Biochemist: The target is a pyridoxamine 5'-phosphate oxidase N-terminal domain-containing protein from Weissella: MTKLTEYVAAAQHMMVLGTAVDEQPSVRVVGFAQDAKAENIFYVVSAPKTPKLAQIQHNKQVAFVTFPGPGGKRISTNQARASVSSKTWPEIAPLFADSEGFKQGHPHPEDEVIIEIQAASLLLDSFVEPAEVISY

The starting design is an 82-residue minibinder: GRRTKEEVDEYYEFFQKIAMLAILKLFGDDQKQIGLYQDFYRFMRRLADGEDEERLRREFVRSLRKYLSDEEIEEILEEVRQ

How does it sit?

Structural biologist: Its first helix lays M20 and I23 against target M14. Its second sets Y37, F40 and Y41 around target P68 and reaches target F127. All structures and binding effects here come from computation, not measurement.

Biochemist: Binder Q16 touches target Q12, L24 meets target G101 and Q104, and Y41 and R45 share target F127. What do Q16->D, L24->V, Y41->H and R45->L do?

Structural biologist: Predicted binding is far weaker. No reliable pose emerges, so contacts cannot explain why.

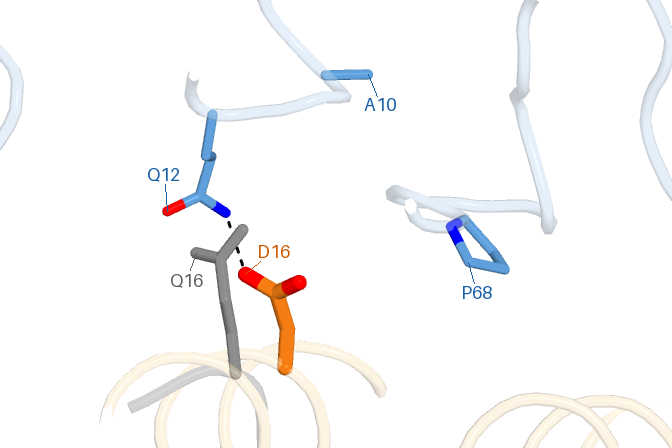
Q16->D near target A10, Q12 and P68, with the old side chain gray, the new orange and target residues blue. The close-ups each come from a single predicted structure, whose polar contacts are dashed; the description keeps to bonds found in a majority of the models.

Biochemist: And I23->M with E79->D? I23 touches target M14, V29 and F67, while E79 grazes target Q104.

Structural biologist: This mutant ranks higher and becomes the parent for further mutations. M23 keeps target M14 and F67, and D79 has no steady partner. Binder F27 gains target G105, and Y41 hydrogen-bonds to target R74. Flexible methionine may let the helices settle.

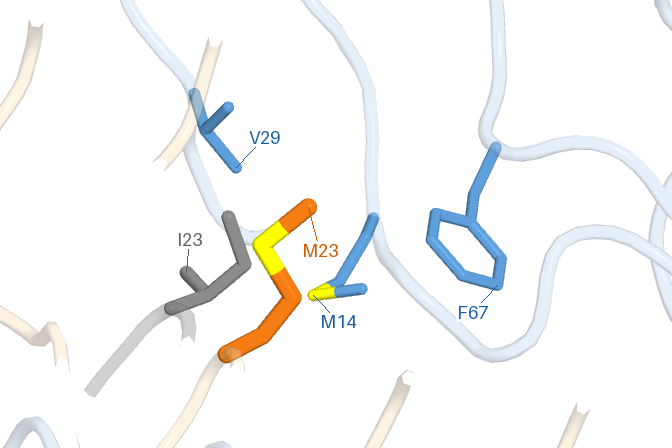
I23->M beside target M14, V29 and F67.

Biochemist: What about Q16->V and R45->K, at the contacts with target Q12 and F127?

Structural biologist: They are predicted to impair binding. Both contacts persist, but binder K5 loses its salt bridge to target E129, a possible cause.

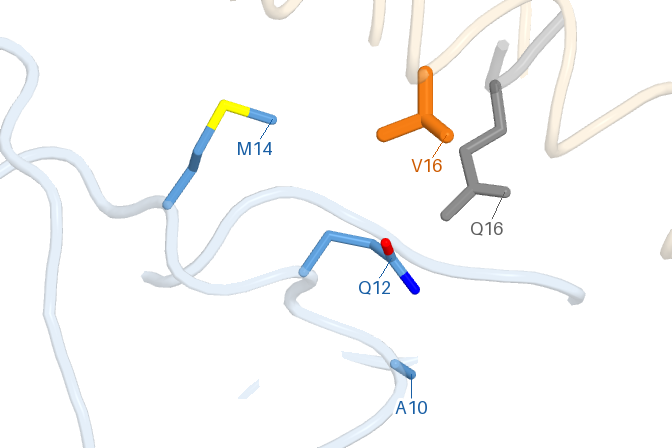
Q16->V near target A10, Q12 and M14.

Biochemist: Binder Y37 and Y41 both touch target P68 and hydrogen-bond to target R74. How do Y37->V and Y41->H fare?

Structural biologist: The mutant ranks far lower, with no dependable placement. Valine may be too short to fill Y37's space.

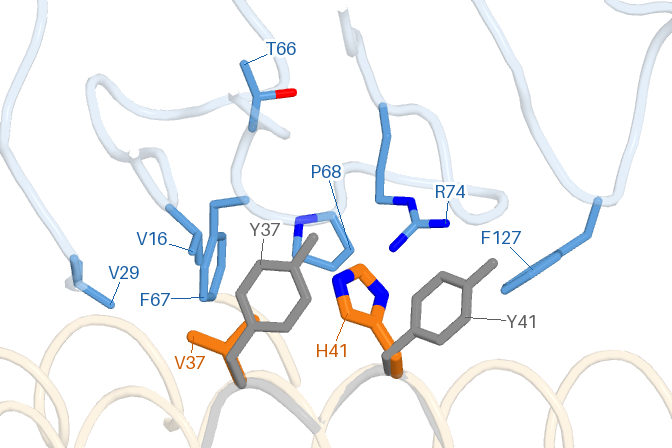
Y37->V and Y41->H laid onto the parent's pose, near target V16, P68 and R74.

Biochemist: Take Q16->L, beside target Q12, and M23->W, against target M14 and F67.

Structural biologist: That mutant is predicted to bind much more weakly. Its pose is uncertain, though tryptophan could be too bulky here.

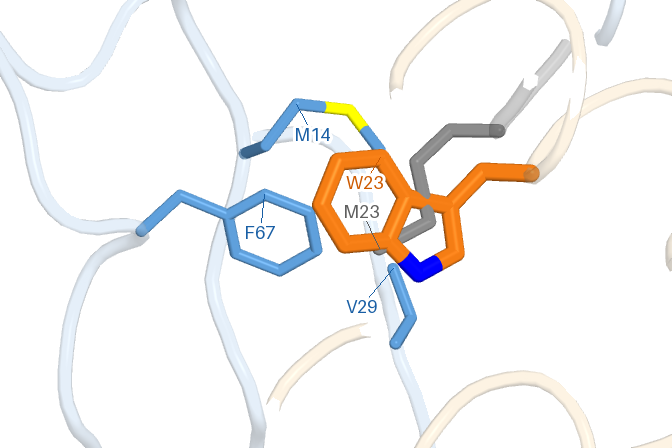
M23->W beside target M14, V29 and F67.

Biochemist: Binder Y12 lies on target G69 and P70 and bonds to the target's P68 backbone; F40 touches target F67 and P68. What of Y12->T with F40->L?

Structural biologist: Predicted binding is far stronger, and both carry forward. L40 keeps the same partners. T12 and binder D9 hydrogen-bond to the backbone of target G71, D9 forms a salt bridge with target K73, and V8 reaches target V128. Smaller side chains probably accommodate the target's loop better, though neither mutation is isolated.

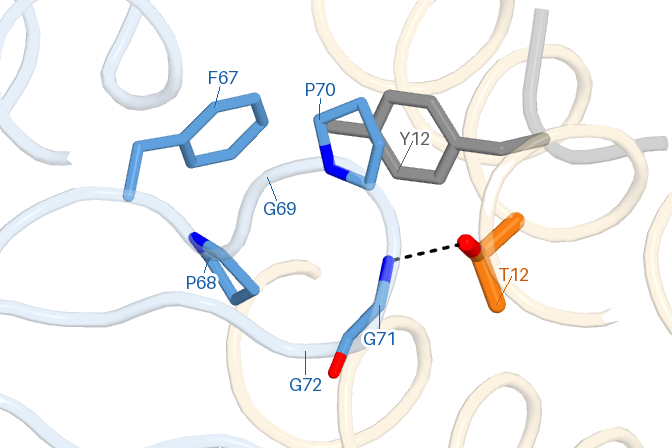
Y12->T along target F67 to G72.

Biochemist: Then D9->E with Y41->H? D9 also touches target P70, and Y41 rests on target P68, R74 and F127.

Structural biologist: The ranking is about unchanged, so the parent stays. E9 keeps the salt bridge, loses the backbone bond and nears the like-charged target E6. H41 still touches target R74 and F127. Neither it nor binder Y37 bonds to R74, suggesting those bonds are dispensable here.

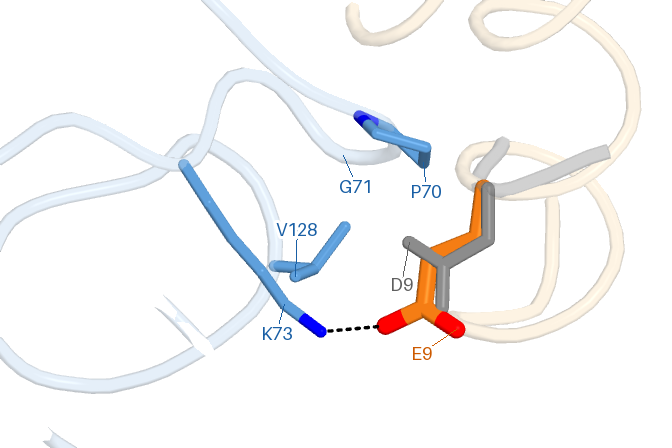
D9->E near target P70, G71 and K73.

Biochemist: Suppose D9->E comes with A19->G, M20->Y and L40->I. A19 grazes target F67, M20 covers target Q12, M14 and F67, and L40 touches target F67 and P68.

Structural biologist: The set is predicted to improve binding, making a new parent. Y20 keeps methionine's partners and adds a hydrogen bond to the backbone of target G101, plausibly the gain. E9 behaves as before, G19 still grazes target F67, and I40 retains only that residue.

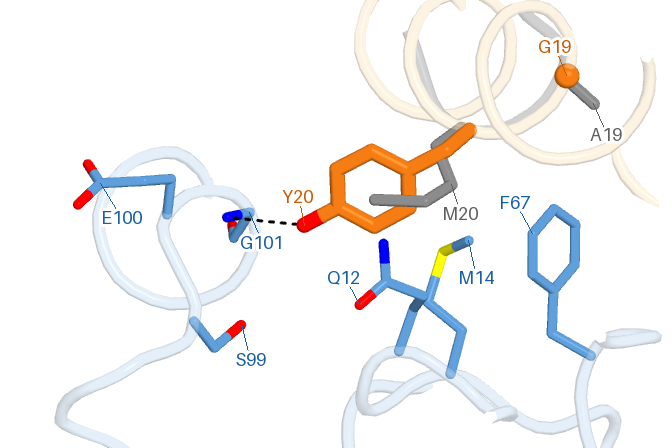
M20->Y and A19->G near target M14, F67 and G101.

Biochemist: What about K5->I and Y37->F? K5 meets target V128 and E129; Y37 lies against target V16 and V65 through P68, bonding to the target's T66 backbone and R74.

Structural biologist: This ranks far lower and lacks a trustworthy pose. Losing the lysine's charge, the tyrosine's hydroxyl or both could be responsible.

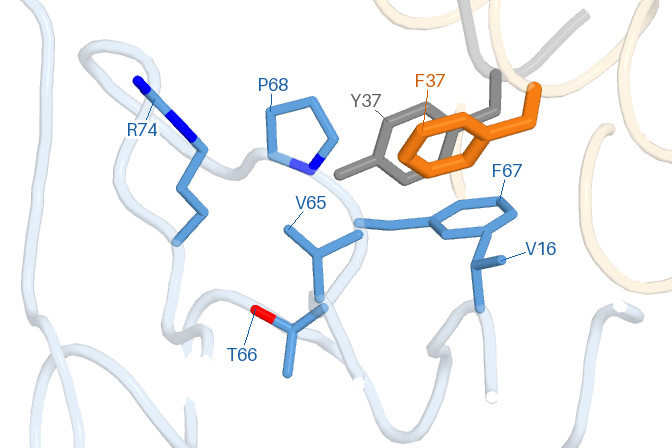
Y37->F among target V16, T66, F67 and R74.

Biochemist: Binder D30, Q33 and I34 line the target strand from V27 to V29, and M44 touches target P68 and F127. What follows from D30->E, Q33->K, I34->V and M44->Q?

Structural biologist: Predicted binding is weaker. E30 and Q44 gain backbone hydrogen bonds to target V29 and G69, but V34 loses target V16 and R28, and Q44 leaves target P68. The polar gains apparently cannot repay the lost packing.

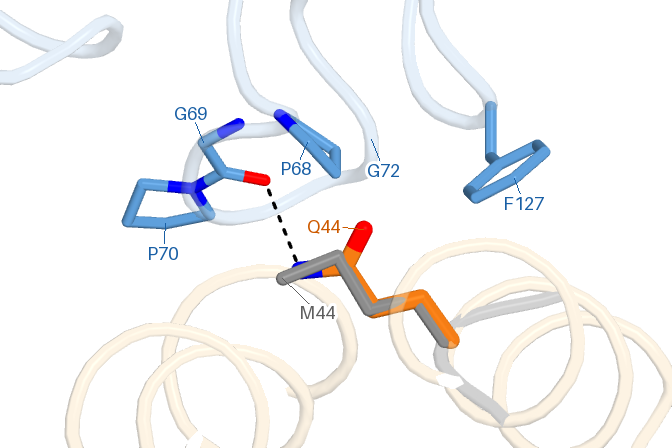
M44->Q near target P68, G69 and F127.

Biochemist: And K5->R, E9->K, Y20->M and R45->L, whose old partners include target E129, K73, G101 and F127, respectively?

Structural biologist: They are predicted to impair binding greatly. Both salt bridges and the bond to target G101 disappear, although L45 keeps its contact. K9 now sits near target K73, where repulsion probably adds to the cost.

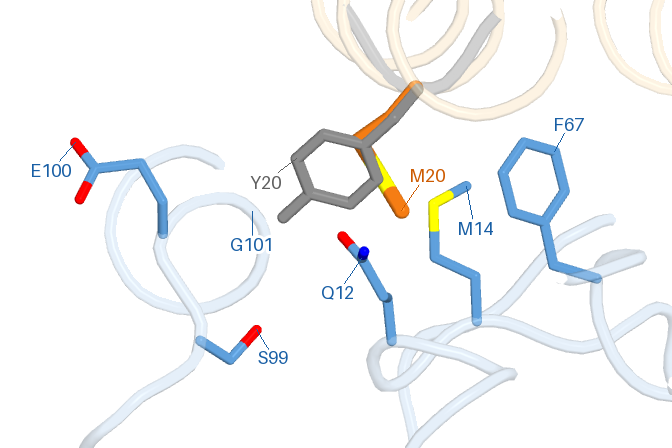
Y20->M near target Q12, M14, F67 and G101.

Biochemist: Consider K5->L, at target V128 and E129, with Y41->K, at target P68, R74 and F127.

Structural biologist: The mutant ranks far lower, and its placement is unresolved. Leucine cannot form a salt bridge, and K41 might repel target R74.

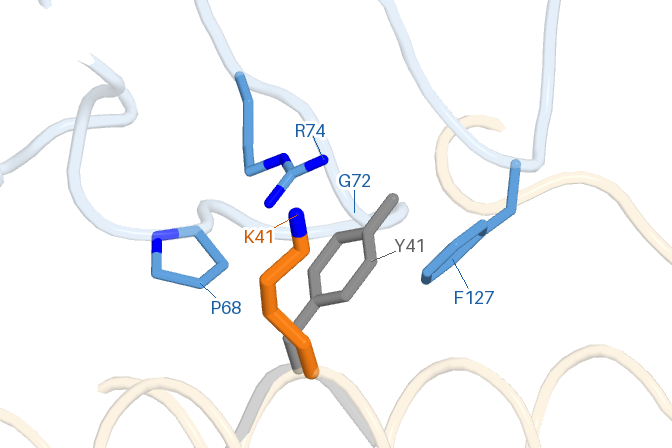
Y41->K laid onto the parent's pose, near target P68, R74 and F127.

Biochemist: Binder E9 pairs with target K73, and G19 hardly reaches target F67. What do E9->Q and G19->F do?

Structural biologist: Predicted binding is much weaker. Q9 only brushes the target. F19 contacts target F67 and P68, but binder Q16 loses its backbone bonds to target A10 and P68. Crowding by the ring may compound the lost charge.

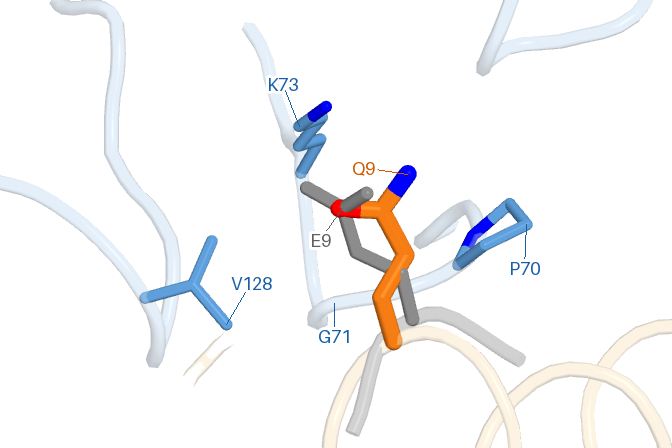
E9->Q near target P70, G71 and K73.

Biochemist: What if Q16->E replaces that glutamine, alongside D30->L at target R28?

Structural biologist: It is predicted to bind far more weakly, with no convincing pose. Glutamate cannot donate hydrogen bonds to backbone carbonyls, which may matter, but L30 could contribute too.

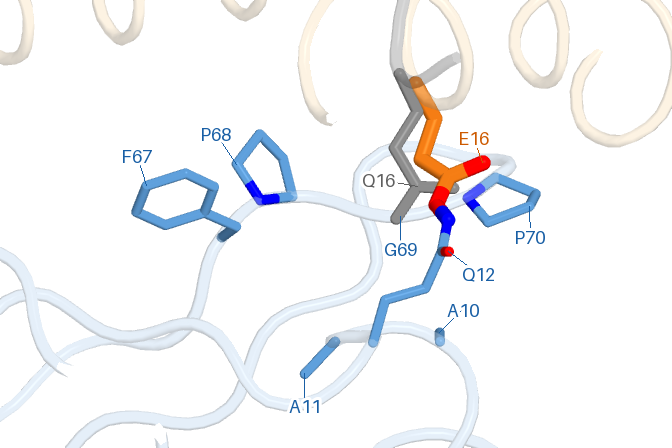
Q16->E near target A10, F67 and P68.

Biochemist: How about E13->R, Q16->R, L24->V and Y37->S? E13 grazes target P70, Q16 bonds to target A10 and P68, L24 meets target G101, and Y37 spans target V16 and V65 through P68.

Structural biologist: The mutant ranks lower. R13 rests on target P70, R16 bonds to target A9, A10 and Q12, and V24 touches target G101 and Q104. S37 scarcely reaches the target, a loss that probably outweighs those additions.

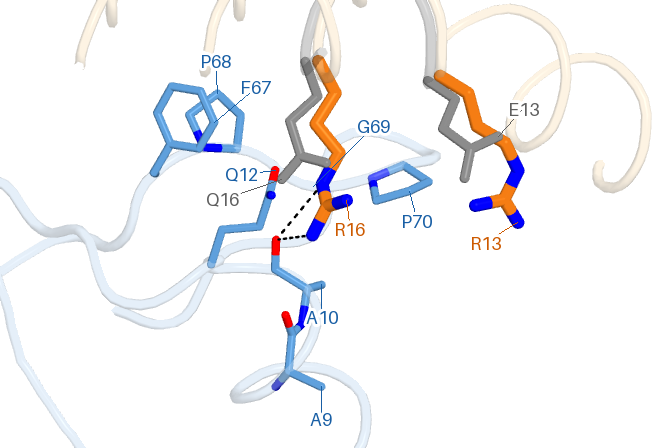
Q16->R and E13->R near target A9, A10, Q12 and P70.

Biochemist: Binder Y41 and M44 share target P68 and F127. What happens with Y41->I and M44->I?

Structural biologist: Predicted binding is weaker. Both keep their packing partners, but position 41's bond to target R74 goes, as do binder Q16's backbone bonds. The branched side chains may shift the fit.

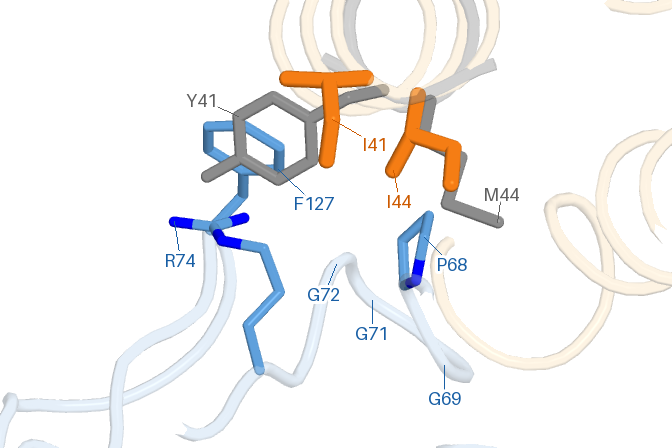
Y41->I and M44->I near target P68, R74 and F127.

Biochemist: And I34->K with Y37->R, where both old residues touch target V16?

Structural biologist: That ranks far lower, without a reliable pose. Burying positive charges on this largely nonpolar patch, near target R28 and R74, is probably costly.

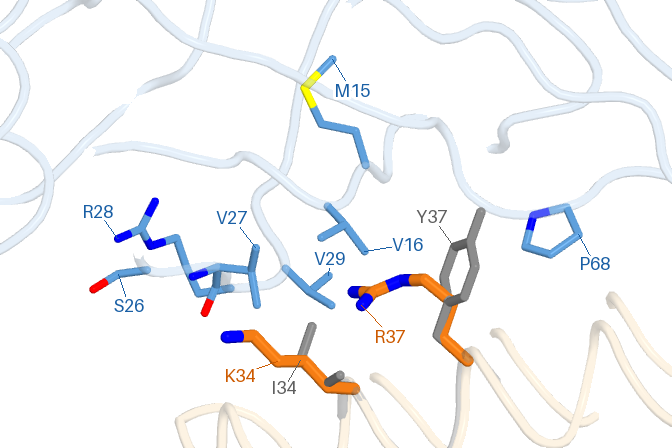
Y37->R and I34->K laid onto the parent's pose, near target V16, V27 and R28.

Biochemist: Which design is best overall?

Structural biologist: The parent carrying D9->E, Y12->T, A19->G, M20->Y, I23->M, F40->I and E79->D, which ranks far higher than the start: GRRTKEEVEEYTEFFQKIGYLAMLKLFGDDQKQIGLYQDIYRFMRRLADGEDEERLRREFVRSLRKYLSDEEIEEILEDVRQ

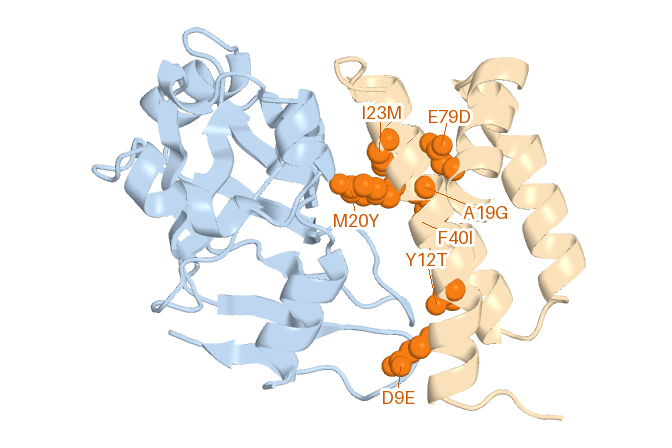
The final complex, with the target pale blue, the binder pale orange and side chains that differ from the start as orange spheres.

Biochemist: So what does this target want from a binder?

Structural biologist: The predictions favor a hydrophobic center, with binder M23, I34, Y37, I40, Y41 and M44 covering target M14, V16, F67, P68 and F127. Around it, they favor hydrogen bonds to the target's backbone from T12, Q16 and Y20, plus a positive residue at 5 and a negative one at 9, facing target E129 and K73. Smaller side chains at 12 and 40 together give the largest predicted gain, and histidine can be tolerated at 41.

They disfavor large rings at 19 and 23, small or positive residues at 34 and 37, acids at 16, and loss of either salt bridge. Every mutant combines mutations, so these preferences for single positions remain inferences.